The target is the iron-only hydrogenase system regulator from bacteria, or possibly one domain of it: MDTRIALIGIVLSSNDSVDELNHLLSQYREYIIGRMGLPYREKGISIISVAIDAPGDVISALSGKLGMLPGVSTKTIYAKTPEMPAEKTLTETHKTAPKNAQENTSEKEVGTHL

The starting design is a 71-residue minibinder: DIIEIIIEILLESIKSILREYGIDLNIDEFILEYTYEEGDWVVFRLKDPDGKYPFRVYISKKFLKEIMEEQ

Co-folded model of the target and the binder:
């Protein structure tokens, strides 16, 4: 049905969850376009980026499960796709004013350069 | 090259995290060491020129086939 592309940034601050994290990513492998990993020893972290093409519920479930792992932080960035009505214009809350129409009109927010 | 485009997309997420953590690392300088296949993935092993930060990129074989067919 409707799928979205998202970039899930993942920061591992310990090795305790590596096997579980890899297990979760394997469970969602059919939706994952690509991923990359960068161990950054100077701060004791590993940085992982995952590009996923899946329904919004699937993206949220993976992101949530990853974020529940000990020593794992996630940040999800959703690509602006035509299937945005589920976000109800509160996709970004930097401005407290509800921009409910903004999401629908943002198909042309900046000349479709995305 | 389609593979380069996929890698660049993934790099944007990593660059965002690097910026958020205040890490000054230029991953655009990483060098491809070798490529191999593992299960459903084509794996690209990259390395910082100074040899400090190994970096792996996994690209879905399914997605690659779809893109390659797009010509």
């Amino acid at each position: 049905m409707d799928t979205r592309i998202a970039l899930i940034g993942i920061v591992l601050s310990s090795n305790d969850s590596v096997d579980e994290l890899n297990h979760l990513l394997s469970q969602y492998r059919e939706y994952i376009i690509g991923r990359m990993g960068l161990p950054y020893r100077e701060k004791g972290i590993s940085i992982i980026s995952v590009a996923i093409d899946a329904p919004g519920d699937v993206i949220s479930a993976l992101s949530g499960k990853l974020g529940m792992l000990p020593g794992v932080s996630t940040k999800t960035i959703y690509a602006k796709t035509p299937e945005m009505p589920a976000e109800k214009t509160l996709t970004e809350t930097h401005k407290t004013a509800p921009k409910n129409a903004q999401e629908n009109t943002s198909e042309k927010e900046v000349g479709t350069h995305l | 090259d389609i593979i380069e485009i996929i890698i660049e997309i993934l790099l944007e997420s990593i660059k965002s995290i690097l910026r958020e953590y205040g890490i000054d690392l230029n991953i655009d300088e990483f060098i491809l060491e070798y490529t191999y296949e593992e299960g459903d993935w084509v794996v690209f092993r990259l390395k910082d020129p100074d040899g400090k930060y190994p970096f792996r990129v996994y690209i879905s074989k399914k997605f690659l086939k779809e893109i390659m067919e797009e010509q």

The site is mainly a surface of target strands. The binder's first helix lies across nonpolar side chains there, including the target's Leu7, Met36 and Ile47, while its third strand pairs with the target's backbone between Ile33 and Gly37. Salt bridges to the target's Arg29 and Lys75 sit at the margins. Every structure and effect described here is a prediction, with no binding measurement behind it. All edits are to the binder.

## Arginine at 58

The binder's Tyr58, in the third strand, lies against the target's Arg35 and pairs with its backbone. What does Y58R do, setting one arginine beside another?

It ranks better and becomes the running best. Arg58 keeps both interactions despite the like charge, the binder repositions, and its Tyr21 reaches the target's Ile45. That new contact may help, but the local chemistry does not explain the gain.

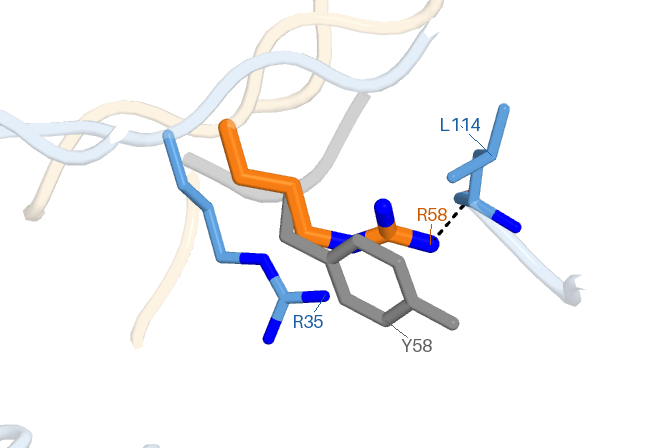
Y58R near the target's Arg35 and Leu114, with the old side chain gray, the new one orange and target residues blue. The close-ups each come from a single predicted structure, whose polar contacts are dashed; the discussion ignores those that don't recur across predictions.

## Positions 14 and 63

The binder's Ile14, in the first helix, touches the target's Met36, Ile47 and Ser49, while Phe63, in the second helix, touches the target's Ile33 and Asp53. How do I14V and F63L fare together?

The pair is computed to be unfavorable. In an altered pose, Val14 loses the target's Ser49 and Leu63 only grazes its Ile33. Smaller side chains probably fill the interface less well, though neither edit can be blamed alone.

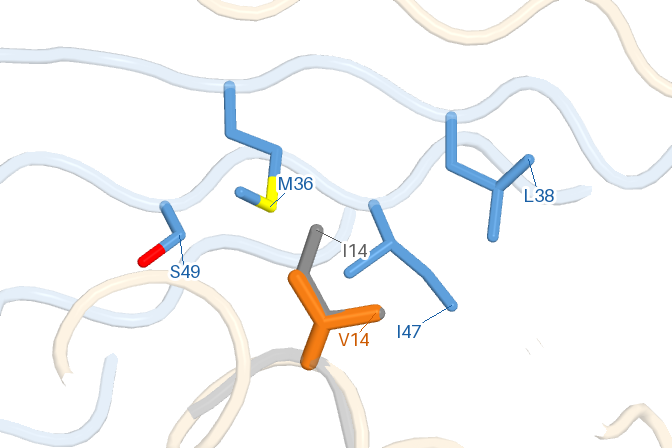
I14V with the target's Met36, Leu38, Ile47 and Ser49.

## Leucine at 67

The binder's Ile67, in the second helix, has no lasting contact with the target. Does I67L matter?

The edit is predicted to be tolerated, without gain, and is not kept. Leucine also stays off the target, so swapping these isomers presumably leaves the interface alone.

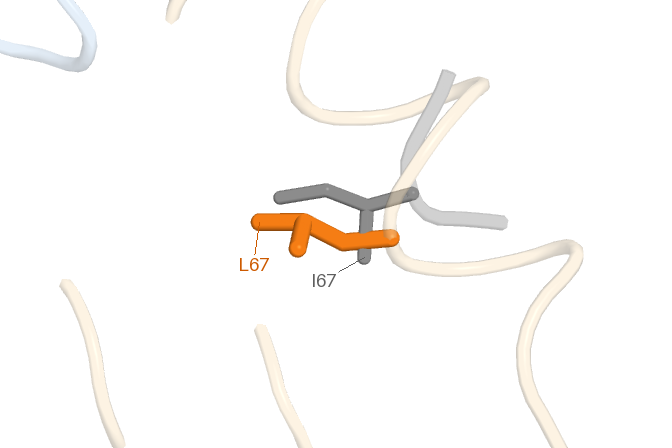
I67L, with no target residue near enough to draw.

## Arginine at 10

From the first helix, the binder's Leu10 touches the target's Gly34 to Met36 and Ser49 to Ala51, with a backbone hydrogen bond to Ser49. What follows from L10R?

The calculation strongly disfavors it. No reliable pose emerges, so its contacts cannot be read. The likely cause is a charge forced into an enclosed, largely nonpolar spot close to the target's Arg35.

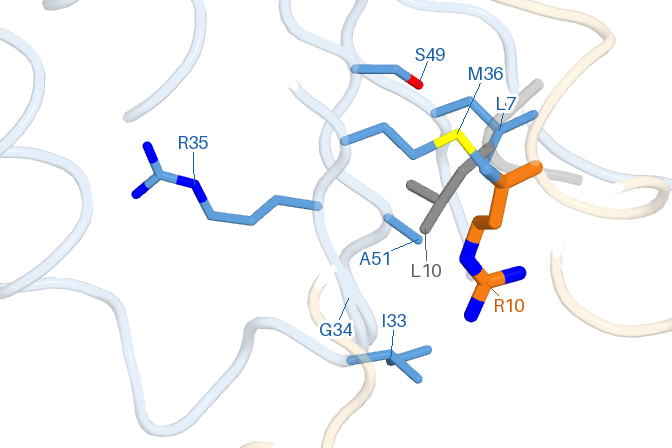
L10R amid the target's Leu7, Ile33 to Met36, Ser49 and Ala51.

## Phenylalanine at 7

The binder's Ile7, in the first helix, just brushes the target's Met36. What does a larger side chain, I7F, bring?

The variant ranks level with the running best and is set aside. The ring makes the same faint contact, suggesting that its extra bulk finds little target surface to cover.

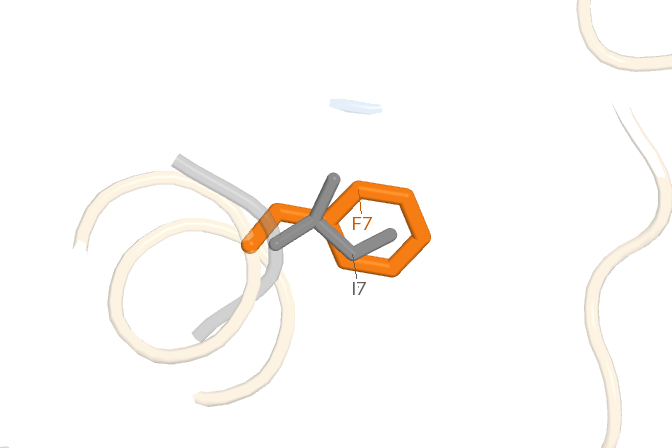
I7F, the old binder overlaid on the new pose, with no target residue in range.

## Positions 7 and 21

Further along that helix, the binder's Tyr21 rests on the target's Val11 and Ile45. What if Y21I is combined with I7K, at the position that brushes the target's Met36?

This variant is inferior by the score. Lys7 makes no stable contact, Ile21 only skims the target's Ile45 and Ile47, and the binder moves, parting its Leu10 from the target's Ser49 and Val50. A loosened helix is a plausible cause, but the two edits cannot be separated.

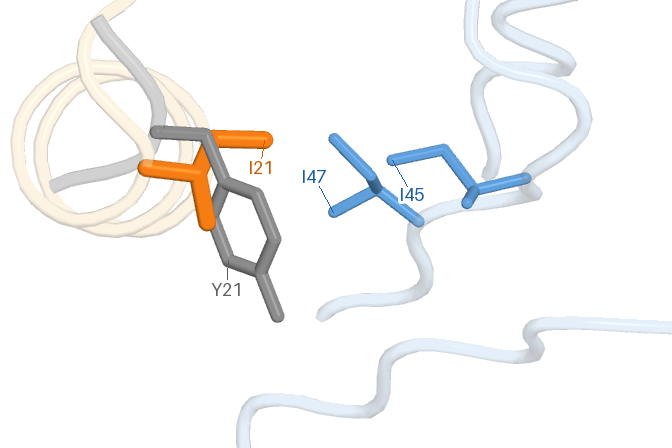
Y21I by the target's Ile45 and Ile47, the old binder overlaid on the new pose.

## Methionine at 63

The binder's Phe63 meets the target's Ile33 and Asp53. How does the flexible, nonpolar side chain of F63M compare?

It ranks worse. Met63 still reaches the target's Ile33 but not its Asp53, and the binder's Tyr53 loses the target's Leu38. A flat, rigid ring may support this edge of the interface better than a mobile chain.

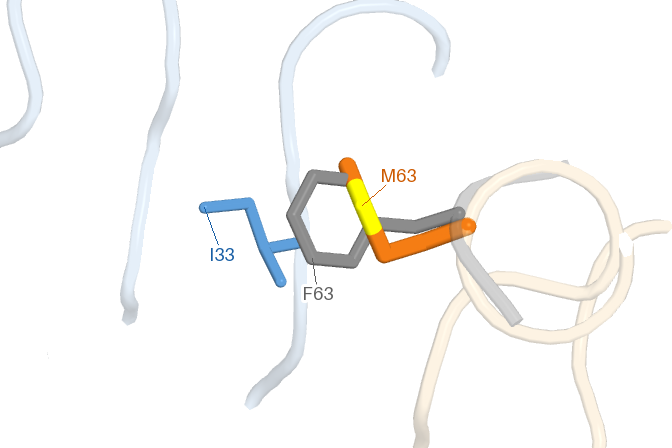
F63M beside the target's Ile33, the old binder overlaid on the new pose.

## Tyrosine at 6

Early in the first helix, the binder's Ile6 leans on the target's Ile33. What is the effect of I6Y?

The edit is predicted to be damaging. Tyr6 keeps that contact, but the binder settles differently. Its Pro54 and Phe55 gain the target's Pro39 and Gly37, while its Ser16 loses a hydrogen bond to the target's Lys75 and its Tyr53 leaves the target's Leu38. The larger ring may nudge the binder into a poorer fit.

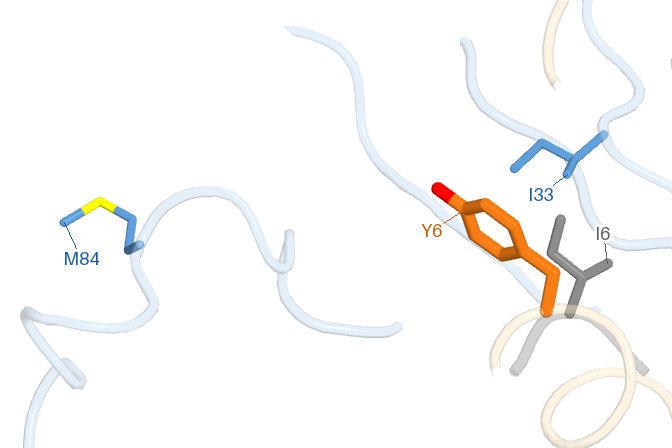
I6Y with the target's Ile33 and Met84.

## Methionine at 14

The binder's Ile14 sits among the target's Met36, Ile47 and Ser49. What comes of lengthening it with I14M?

The calculation finds little difference, and isoleucine stays. Met14 keeps those neighbors and adds the target's Gly37 and Leu38. Methionine's greater flexibility may offset the wider reach, so more contact need not mean a better design.

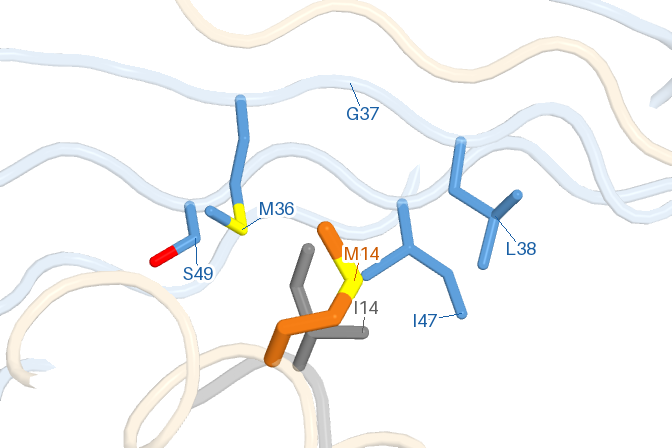
I14M among the target's Met36, Gly37, Leu38, Ile47 and Ser49.

## Glycine at 63

F63G removes the binder side chain that touches the target's Ile33 and Asp53. How does the design respond?

It is disfavored by the calculation. Gly63 has no persistent contact with the target, and the binder's placement changes. Losing the ring probably leaves the target's Ile33 less covered, and glycine also tends to destabilize helices.

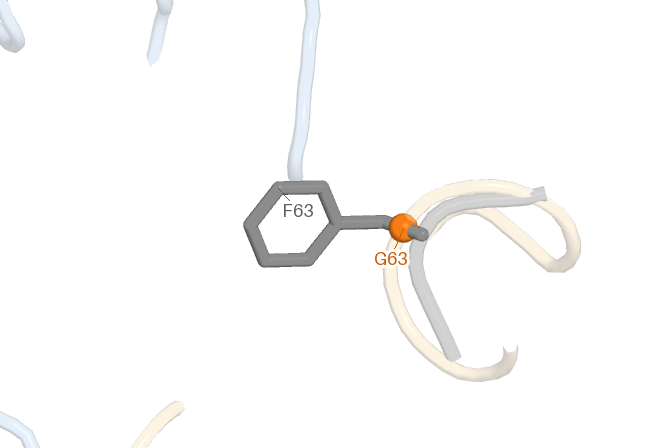
F63G, the old binder overlaid on the new pose, with no target residue in range.

## Positions 24 and 54

The binder's Asp24 lies in a loop, out of regular contact with the target, and its Pro54, in the third strand, grazes the target's Pro39. What do D24I and P54H do together?

They are computed to be favorable, and both join Y58R in the running best. Ile24 remains off the target, and His54 only lightly meets the target's Leu38 and Pro39. These contacts do not explain the gain, and neither edit can claim it alone.

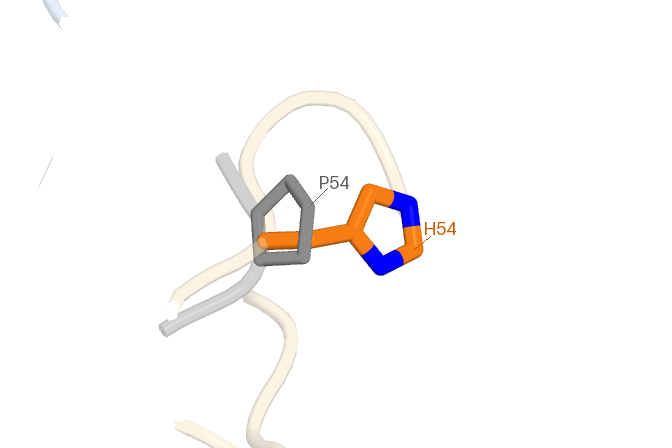
P54H, with no target residue near enough to draw.

## Tyrosine at 20

The binder's Glu20, in the first helix, forms a salt bridge with the target's Lys75. Where does E20Y leave the design?

It ranks about the same and is not adopted. Tyr20 finds no regular partner, and the binder's Tyr21 loses the target's Ile45. The salt bridge may be worth little, as is common where water competes for exposed charges.

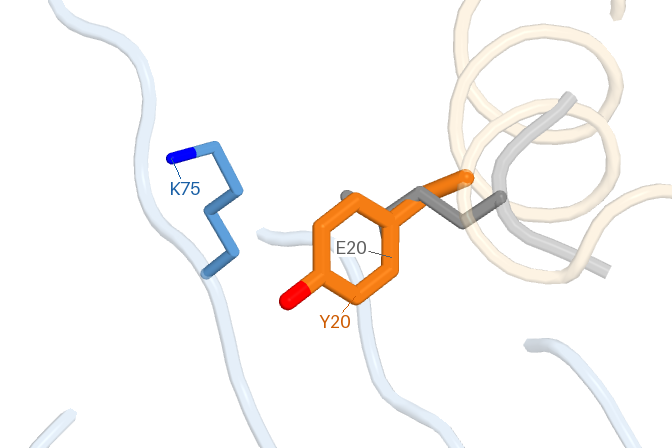
E20Y near the target's Lys75.

## Phenylalanine at 10

The binder's Leu10 nestles between the target's Gly34 to Met36 and Ser49 to Ala51. How is L10F received?

The edit is predicted to be tolerated but no improvement, so leucine remains. Phe10 keeps those neighbors and adds the target's Leu7, while the backbone hydrogen bond to the target's Ser49 goes. As the binder adjusts, its Ile9 loses that same Leu7. The pocket seems to accept a larger side chain that is nonpolar.

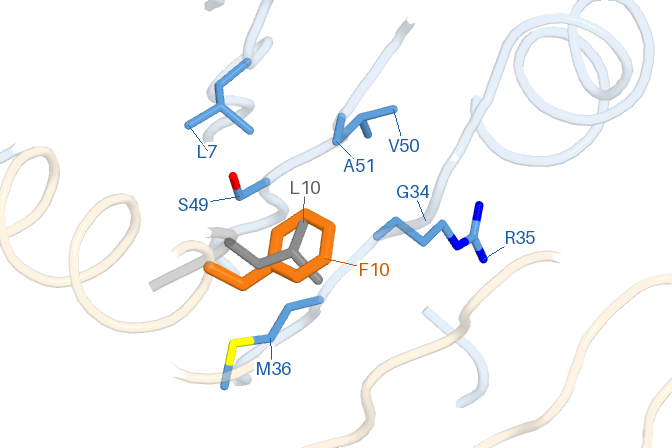
L10F with the target's Leu7, Gly34 to Met36 and Ser49 to Ala51, the old binder overlaid on the new pose.

## Lysine at 10

In that same pocket, beside the target's Met36 and Ala51, what happens when L10K replaces the binder's leucine?

The variant ranks far worse, and the binder cannot be placed with confidence. Since arginine behaves likewise and phenylalanine is accommodated, buried positive charge is a likelier culprit than size.

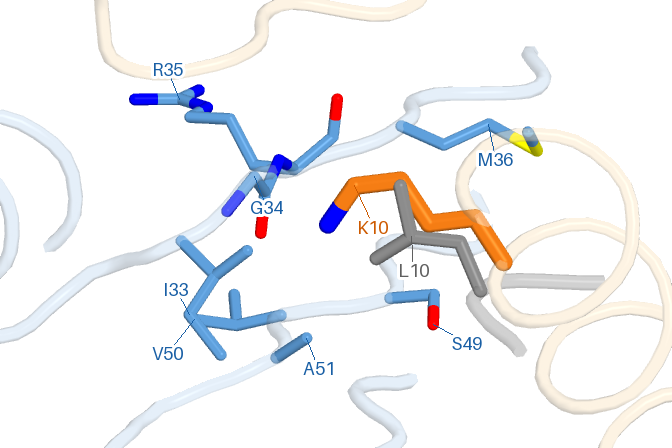
L10K, overlaid on the earlier design's pose, with the target's Ile33 to Met36 and Ser49 to Ala51.

## Methionine at 63 in a new background

With Ile24 and His54 in place, the binder's Phe63 contacts only the target's Ile33. How does F63M do here?

By the score it is again inferior. Met63 touches the same residue, so contacts alone do not account for the result. A preference for the ring's shape would fit every replacement tried here.

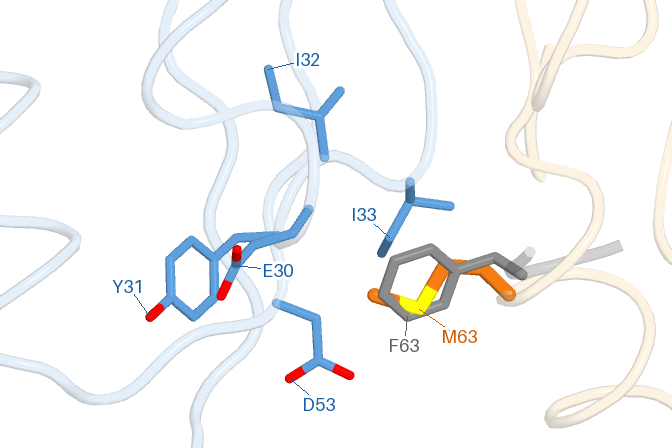
F63M with the target's Glu30 to Ile33 and Asp53.

## Histidine at 13

The binder's Ser13, in the first helix, hydrogen-bonds to the target's Ser49. What does the bulkier S13H do?

It is predicted to be highly advantageous and enters the running best. His13 keeps the hydrogen bond and also lies against the target's Leu7, Ile8 and Ser49. The binder reseats, and its Leu10 gives up the target's Gly34 and Val50 and the backbone bond to Ser49. Histidine probably succeeds by filling space that serine leaves empty while still satisfying a polar partner.

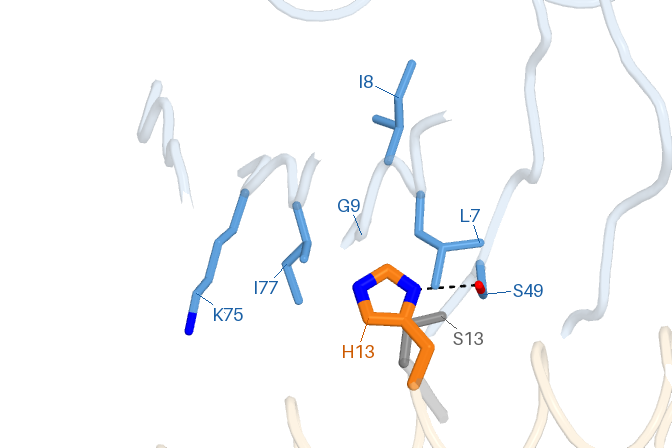
S13H with the target's Leu7, Ile8, Gly9, Ser49, Lys75 and Ile77.

## Positions 26 and 60

The binder's Asn26 is a loop residue with no consistent target partner. Its Ser60, in the third strand, rests on the target's Ile33 and pairs with that residue's backbone. What about N26D with S60R?

The combination ranks worse. Asp26 stays off the target. In a changed pose, Arg60 keeps the backbone pairing and hydrogen-bonds to the backbone of the target's Arg29, but no longer nestles against Ile33. That trade may be a poor one, though Asp26 could also be responsible.

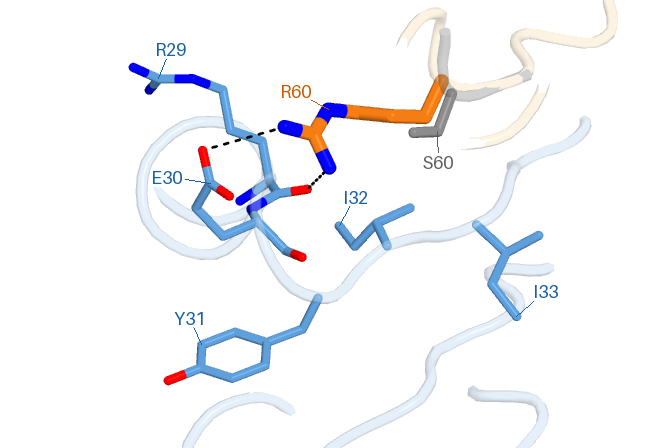
S60R with the target's Arg29 to Ile33.

## Leucine at 67 in a new background

With His13 present, the binder's Ile67 still makes no sustained contact with the target. Does I67L register now?

It is computed to be neutral and is not kept. Leu67 likewise stays clear, which suggests the choice between these two has little bearing on the interface.

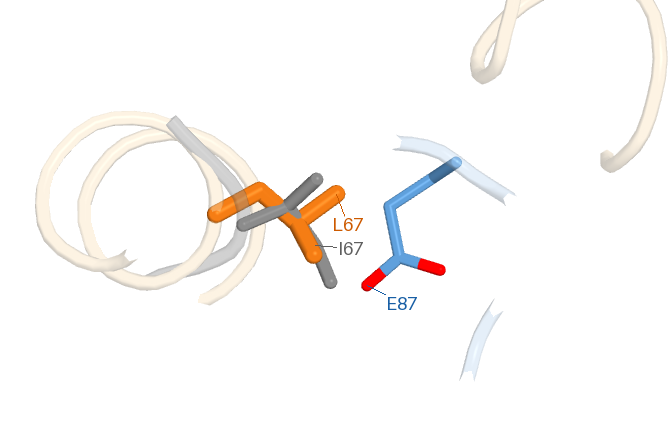
I67L near the target's Glu87, the old binder overlaid on the new pose.

## What the target wants

The best design overall carries S13H, D24I, P54H and Y58R, and it ranks far better than the start, with a confidently predicted interface: DIIEIIIEILLEHIKSILREYGIILNIDEFILEYTYEEGDWVVFRLKDPDGKYHFRVRISKKFLKEIMEEQ

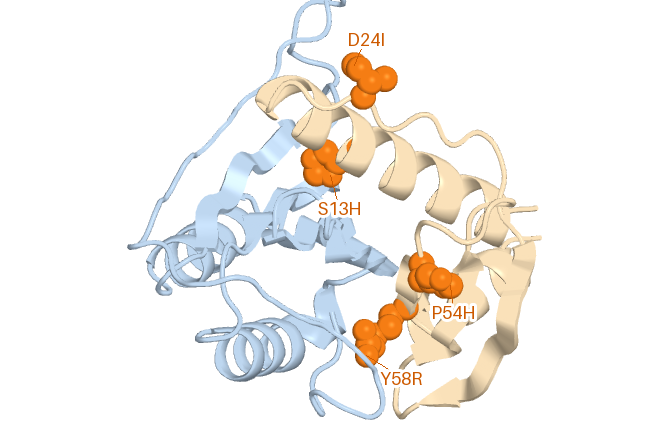
The whole final complex, target pale blue and binder pale orange, with side chains that differ from the start as orange spheres.

So what do the predictions favor? They favor a first helix with a nonpolar face against the target's Met36 and Ile47, using leucine or phenylalanine at binder position 10 and isoleucine or methionine at 14. At 13 they favor histidine, which both covers the target's Leu7 and Ile8 and hydrogen-bonds to its Ser49.

Alongside the helix, binder residues 56, 58 and 60 pair with the backbone of the target's Gly37, Arg35 and Ile33. Arginine is preferred to tyrosine at 58, and in the final model it also hydrogen-bonds to the backbone of the target's Leu114. Phenylalanine is the best side chain tried at 63, against the target's Ile33. The binder's Ile24 and His54 are supported only as a pair, while the single swaps at 7, 20 and 67 change little.

Above all, the predictions argue against a positive charge at binder position 10. They also disfavor tyrosine at 6, giving up the ring at 63, and the paired edits I14V with F63L, I7K with Y21I, and N26D with S60R.